# Side-chain replacements in a minibinder against an L-arabinokinase-like protein

A protein surface that combines a strand edge, hydrophobic side chains and charged groups poses a mixed chemical problem. A binder must satisfy backbone hydrogen bonds, cover nonpolar surface and accommodate the charges, all with one fold. Here the target was an L-arabinokinase-like protein from flowering plants (Mesangiospermae), possibly a single domain of it, and the binder was a 65-residue miniprotein. All structures and outcomes came from computational prediction rather than measurement, and real binding may differ.

Target sequence: MVGIEQKGDGVRKHRPLVFAYYVTGHGFGHATRVVEVVRHLINAGHIVHAVTGAPDFVFTSEIQSPRLFIRKYSETAVVPRDSILTTEVEWLKSIKADLVVSDVVPVACRAAADAGIRSVCVTNFR

Starting binder: MIEEREITVKANYNGKIVEKVAIEFKKGDNSTVHLSMDEPKDEEEEEIQKALILELILKYAAKNQ

A model of the two together, with the target as the first chain:
């Protein structure tokens, strides 16, 4: 009798999920607002891969965590679109993403569908 | 075959329940939820929108039926 009253659910509730969070690099206002959502996910114990064309410091200056990863997403038209999609699908599978979130990045939800991963698409309507 | 349906996202903001309708598109085992939001008019509306986004993300990722 060690006097520990750990509820089994408490131990199992710390089950990290892996998020791939795509955010446009156009207009730093989008990226800075996404940072707050990402911070909440990180603080809840989850892993977040932020996929963006915005500079890394937008995230790393606000969040210092080993569970945050930054992936650069090219928004230039130099690479064929089919090649970009294939690259993202393979990457999503490699990290075993549990959910893809898109903030105005259309390719993200298509890549999620092709990878068999559920997704949330946040868009502006106007 | 793609199925479309409305879902309601609810969040608690300062003791007040706020909600917004999102559209789920489901094809076989895959699904995508679209949440459309206007540009917020002030800081309070922006905080409400972020709360709704976070609630949708957490519930949709964790609670799979």
């Amino acid at each position: 009798m060690v006097g520990i009253e750990q509820k089994g659910d408490g131990v199992r509730k710390h089950r990290p999920l892996v998020f791939a969070y795509y955010v446009t690099g156009h207009g730093f206002g989008h990226a800075t607002r996404v940072v707050e959502v990402v911070r909440h996910l990180i603080n809840a114990g989850h892993i977040v891969h932020a996929v963006t064309g915005a500079p890394d410091f937008v995230f790393t200056s606000e969040i210092q965590s080993p569970r945050l990863f930054i992936r650069k997403y090219s928004e230039t038209a130099v690479v064929p679109r089919d090649s970009i999609l294939t690259t993202e699908v393979e990457w999503l599978k490699s990290i075993k993403a549990d959910l893809v979130v898109s903030d105005v990045v259309p390719v993200a939800c298509r890549a999620a569908a092709d990878a068999g991963i559920r997704s949330v698409c946040v868009t502006n309507f106007r | 075959m793609i199925e479309e349906r409305e879902i309601t996202v609810k969040a608690n903001y300062n003791g007040k329940i706020v909600e917004k309708v999102a559209i789920e598109f489901k094809k076989g085992d895959n699904s995508t939820v679209h949440l459309s939001m206007d540009e917020p008019k002030d800081e309070e509306e922006e905080e409400i929108q972020k709360a709704l986004i976070l609630e949708l993300i957490l519930k949709y990722a964790a609670k799979n039926q």

Initially, the binder's third strand paired with target Ser119, Cys121 and Thr123, while its helix lay across target Phe19, Leu41, Leu99, Val101 and Val120. Each trial was compared with the parent sequence, meaning the best design up to that point. All replacements were in the binder.

## Trial 1: His34Arg and Glu46Gln

His34, in the pairing strand, rested against target Cys121, and Glu46, in the helix, grazed target Arg33. Predicted binding was essentially unchanged, and the parent sequence was retained. Arg34 lay against target Thr123 instead, while Gln46 found no steady partner. One peripheral contact had apparently been traded for another.

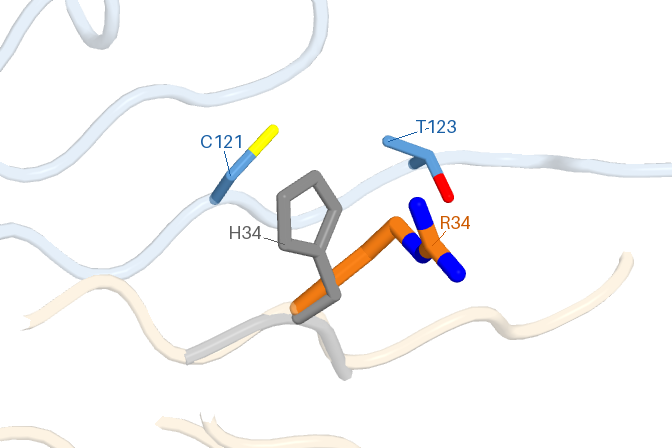
His34Arg beside target Cys121 and Thr123, with the old side chain in gray, the new one in orange and target residues in blue. Throughout, dashed lines are the polar contacts of just the one model drawn; a bond that most other predictions lack is treated as absent in the text.

## Trial 2: Ile57Val and Leu58Ile

In the helix, Ile57 contacted target Phe19, Tyr21, Leu41 and Val101, whereas Leu58 only brushed Leu41. Computed binding stayed level, so neither replacement was kept. Val57 no longer reached Tyr21 but held the other contacts, and Ile58 remained marginal. The hydrophobic patch seemed to tolerate a slightly smaller branched residue.

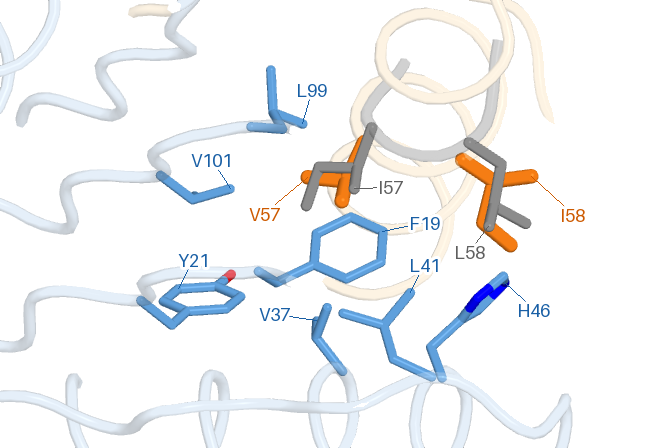
Ile57Val and Leu58Ile with target Phe19, Tyr21, Leu41 and Val101.

## Trial 3: Ser31Glu and Val33Gln

Both strand residues formed backbone hydrogen bonds, Ser31 with target Ser119 and Val33 with target Ser119 and Cys121. The variant was predicted to bind worse and was discarded. Those bonds all survived, so the contacts did not explain the decline. Losing a β-branched residue, which favors strand geometry, may have contributed.

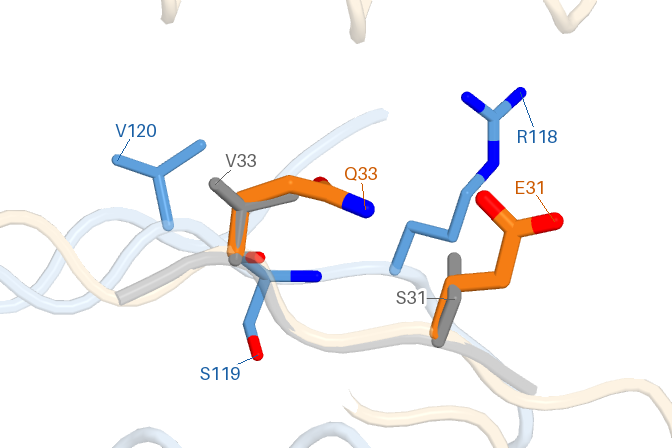
Ser31Glu and Val33Gln alongside target Arg118, Ser119 and Val120.

## Trial 4: Leu56Asn and Lys63Leu

Leu56 covered target Val120, and Lys63, late in the helix, lightly touched target Arg118. No clear change in computed binding followed, and the parent sequence stood. Asn56 largely withdrew from Val120, while Leu63 settled against Arg118, and binder Asn64 gained hydrogen bonds to target Asp98 and Arg118. Gains and losses may have cancelled.

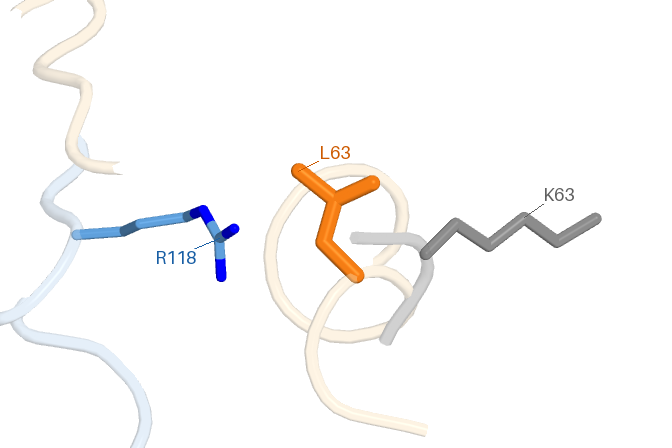
Lys63Leu next to target Arg118.

## Trial 5: Leu35Tyr and Lys50Ala

Leu35 paired through its backbone with target Cys121 and Thr123, and Lys50, in the helix, formed a salt bridge with target Glu36. This design was predicted to bind about as well as the parent sequence, which remained in place. Tyr35 preserved the pairing, and Ala50 still touched Glu36. The lost salt bridge was apparently dispensable, or was offset by new contacts such as a hydrogen bond from binder Glu39 to target His30.

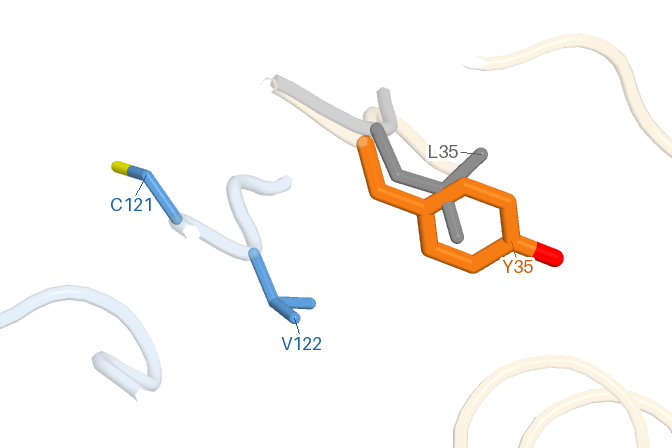
Leu35Tyr near target Cys121 and Val122.

## Trial 6: Asn30Arg and Tyr60Phe

Asn30, in the strand, hydrogen-bonded to the backbone of target Ala113 and touched Gly116. Tyr60, in the helix, lay against target Leu99, Arg118 and Val120. Computed binding held steady, and the pair was not adopted. Arg30 touched Ala113 without the hydrogen bond, while Phe60 kept the tyrosine's contacts and added target Ser119, suggesting that the hydroxyl contributed little.

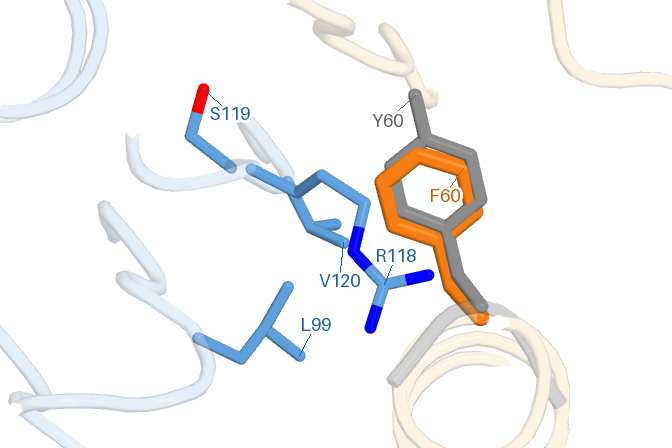
Tyr60Phe with target Leu99, Arg118, Ser119 and Val120.

## Trial 7: Thr32Val and Tyr60Phe

The same replacement of Tyr60 was combined with one at binder Thr32, which touched target Cys109 and hydrogen-bonded to Ser119. The prediction showed no real difference in binding, leaving the parent sequence as it was. Val32, similar in shape to threonine, contacted both target residues without that bond, and Phe60 reproduced the tyrosine's contacts. Neither hydroxyl appeared essential.

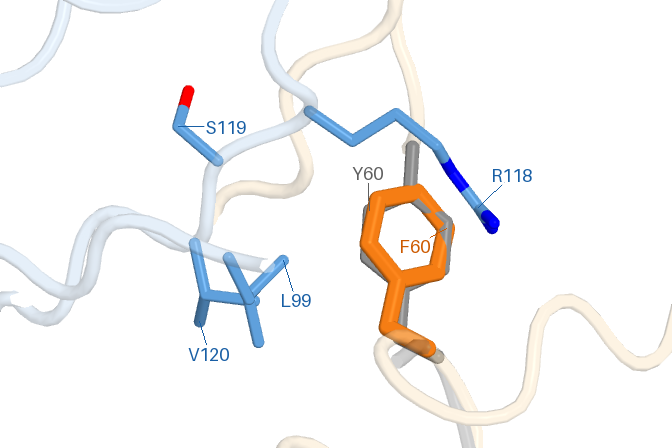
Tyr60Phe among target Leu99, Arg118, Ser119 and Val120.

## Trial 8: Val33Ile and Lys41Arg

Val33 paired with target Ser119 and Cys121, whereas Lys41, in a loop, had no steady target contact. These replacements left predicted binding about the same and were set aside. Ile33 maintained the pairing, and Arg41 stayed unengaged. Unlike glutamine, isoleucine preserved a β-branched hydrophobic side chain at position 33, which may explain its tolerance.

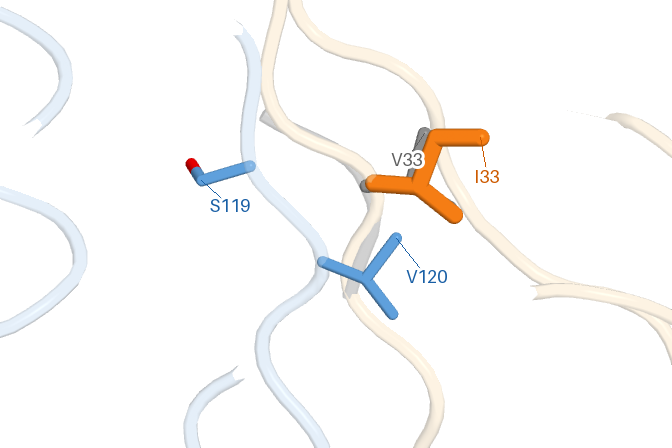
Val33Ile beside target Ser119 and Val120.

## Trial 9: Asp38Glu and Lys50Ala

Asp38, at the end of the strand, made only glancing contact with target Phe125, and Lys50 was salt-bridged to target Glu36. Computed binding went up, and this design became the parent sequence.

The longer Glu38 lay against Phe125, and Ala50 contacted target Arg33. Binder Met37 gained backbone hydrogen bonds with target Asn124 and Phe125, and binder Glu39 bonded to target His30. Extended strand pairing was a plausible source of the gain. Lys50Ala had brought no improvement alongside Leu35Tyr, although neither replacement was tested alone.

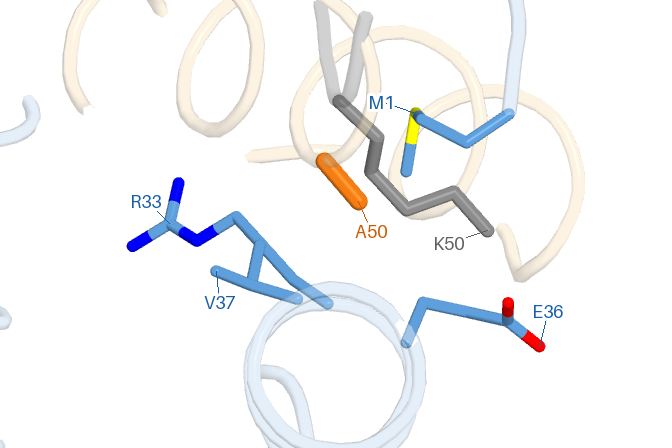
Lys50Ala with target Arg33, Glu36 and Val37.

## Trial 10: Glu38Gly and Ile53Ala

Glu38 rested on target Phe125, and Ile53, in the helix, contacted target Arg33, Val37 and Val122. With both shortened, computed binding went down, and the variant was dropped. Ala53 scarcely reached Val37. Gly38 formed a backbone bond with target Asn124, but binder Met37 and Glu39 lost theirs to Phe125. Poorer hydrophobic filling and a looser strand end could each have been responsible.

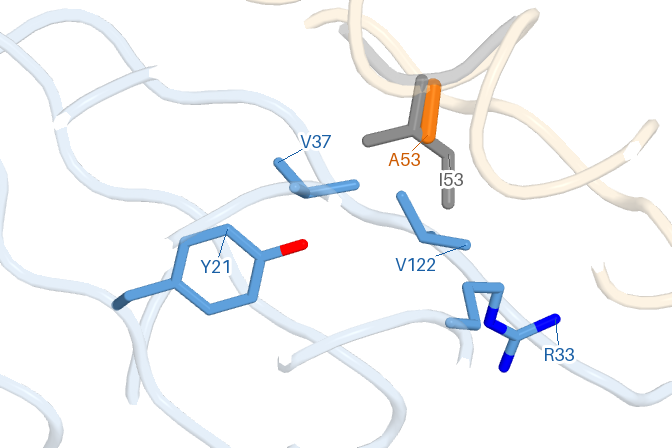
Ile53Ala with target Tyr21, Arg33, Val37 and Val122.

## Trial 11: Tyr60Glu and Lys63Leu

Tyr60 contacted target Leu99, Arg118 and Val120, while Lys63 now had no steady partner. The resulting design was predicted to bind better, and both replacements were carried forward.

Glu60 still touched Leu99 and Val120 but added a salt bridge with Arg118. Leu63 lay against the same arginine, and binder Glu24 also formed a salt bridge to it. Arginine offers both a positive tip and an aliphatic stem, so carboxylates combined with a leucine probably complemented it well. Lys63Leu had given no gain with Leu56Asn, so its separate contribution remained uncertain.

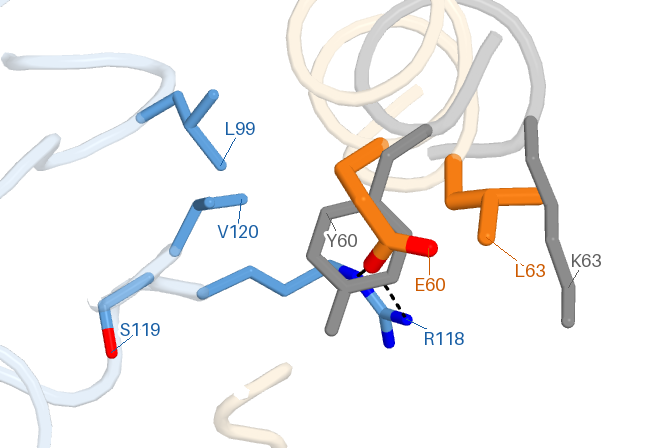
Tyr60Glu and Lys63Leu with target Leu99, Arg118 and Val120.

## Trial 12: Glu39His and Ile53Phe

Glu39, in the loop after the strand, hydrogen-bonded to target His30 and the Phe125 backbone. Ile53 touched target Arg33, Val37 and Val122. Predicted binding fell, and the parent sequence was kept. His39 lost both bonds, and Phe53 contacted target Val101, Val120 and Val122, leaving Arg33 and Val37. Either the released loop or the bulky ring could have accounted for the decline.

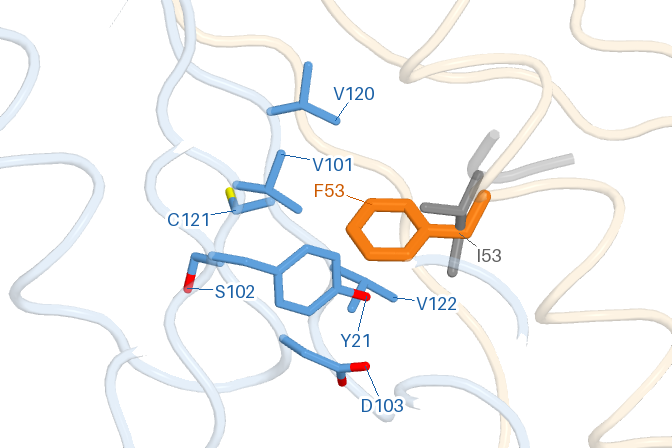
Ile53Phe near target Val101, Val120 and Val122.

## Trial 13: Glu38Tyr and Leu54Asn

Glu38 contacted target Phe125, and Leu54, in the helix, lay against target His40 and Leu41. Computed binding was comparable to that of the parent sequence, which was retained. Tyr38 touched Phe125 and Arg126, while Asn54 touched target Val37 and His40. Position 38 seemed to need reach toward Phe125 more than charge, though a gain there could have masked a loss at 54.

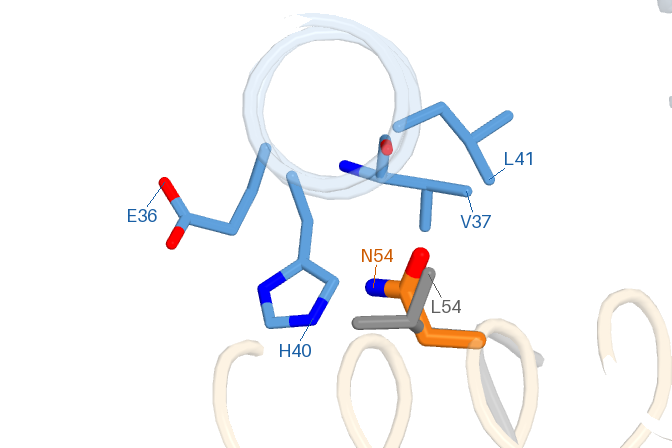
Leu54Asn with target Val37, His40 and Leu41.

## Trial 14: Glu39Gln and Ala50Tyr

Glu39 held target His30 and Phe125, and Ala50 sat against target Arg33 and Glu36. The model predicted worse binding, so neither replacement was taken forward. Gln39, although close to glutamate in size, lost His30 and only skimmed Phe125. Tyr50 touched Arg33 alone, and binder Glu46 lost its hold on target Thr32. The missing carboxylate may have mattered, as may crowding by the ring.

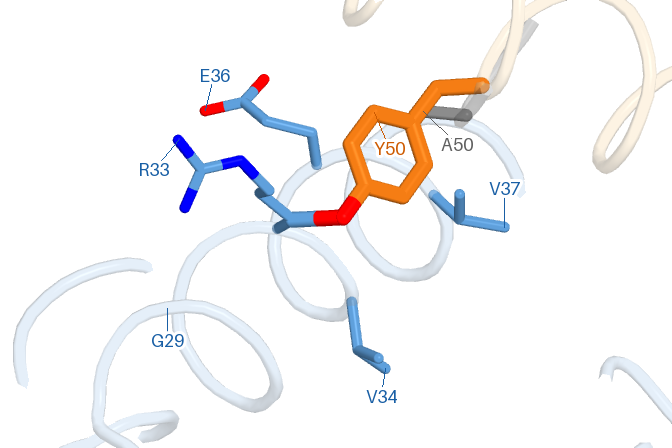
Ala50Tyr beside target Arg33, Glu36 and Val37.

## Trial 15: Glu39Asn and Ile53Pro

Glu39 was bonded to target His30 and Phe125, and Ile53 bridged target Arg33, Val37 and Val122. Computed binding went down, and the pair was rejected. Asn39 exchanged its partners for a hydrogen bond to target Asn124, and Pro53 lost Val37. Proline also lacks the amide hydrogen needed within a helix, so distortion may have compounded the loss of the His30 bond.

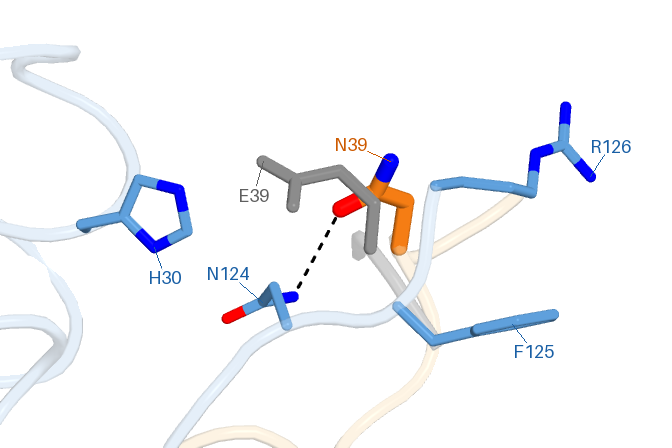
Glu39Asn with target His30, Asn124 and Phe125.

## Trial 16: Ile57Thr and Gln65Lys

Ile57 contacted target Leu41, Leu99, Val101 and Val120, and the terminal Gln65 grazed target Leu17. Predicted binding hardly moved, and the parent sequence stayed. Thr57 exchanged Val120 for target Phe19, while Lys65 made no steady contact. As with valine earlier, a smaller β-branched residue appeared sufficient at position 57.

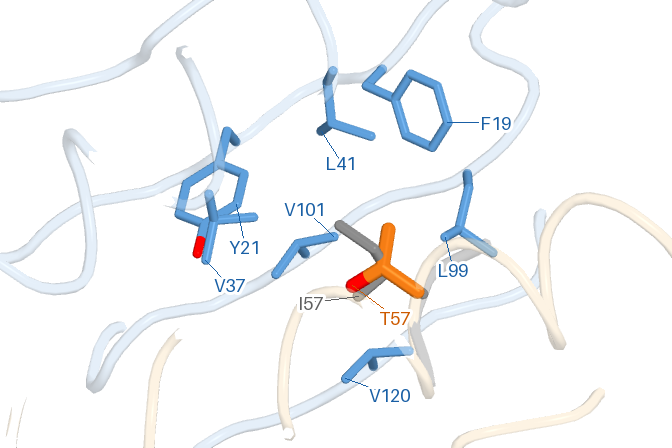
Ile57Thr among target Phe19, Leu41, Leu99, Val101 and Val120.

## The resulting design

The best design, from trial 11, carried Asp38Glu, Lys50Ala, Tyr60Glu and Lys63Leu. It was predicted to bind far better than the starting binder, with a confidently modelled interface.

Final binder: MIEEREITVKANYNGKIVEKVAIEFKKGDNSTVHLSMEEPKDEEEEEIQAALILELILKEAALNQ

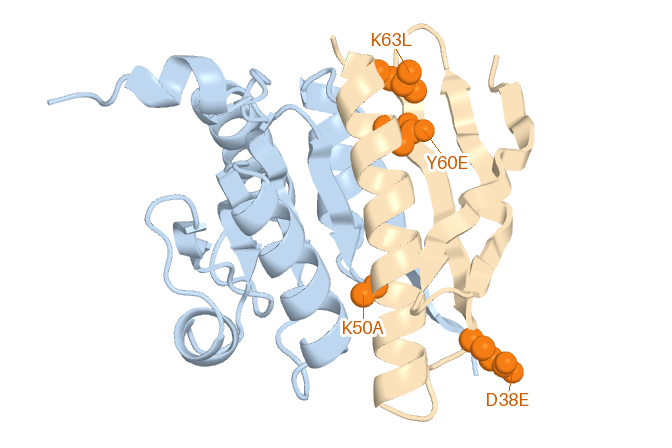
The final complex, with the target in pale blue, the binder in pale orange and side chains that differ from the start as orange spheres.

## What the predictions favored at this site

The predictions favored a binder strand paired along target Ser119 to Phe125 through positions 31, 33, 35 and 37, continuing into loop position 39. They were consistent with valine or isoleucine at 33, a side chain long enough to reach Phe125 at 38, and glutamate at 39 facing target His30.

In the helix, the favored pattern was alanine at 50, isoleucine at 53 against target Val37 and Val122, and a β-branched residue at 57 over target Leu41 and Val101. Target Arg118 was best served by glutamates at 24 and 60 together with leucine at 63.

The changes to avoid were replacing Glu39 or Ile53, placing glycine at 38 or tyrosine at 50, and combining Ser31Glu with Val33Gln. Because every replacement was made in a pair, these predicted preferences were firmer for combinations than for single residues.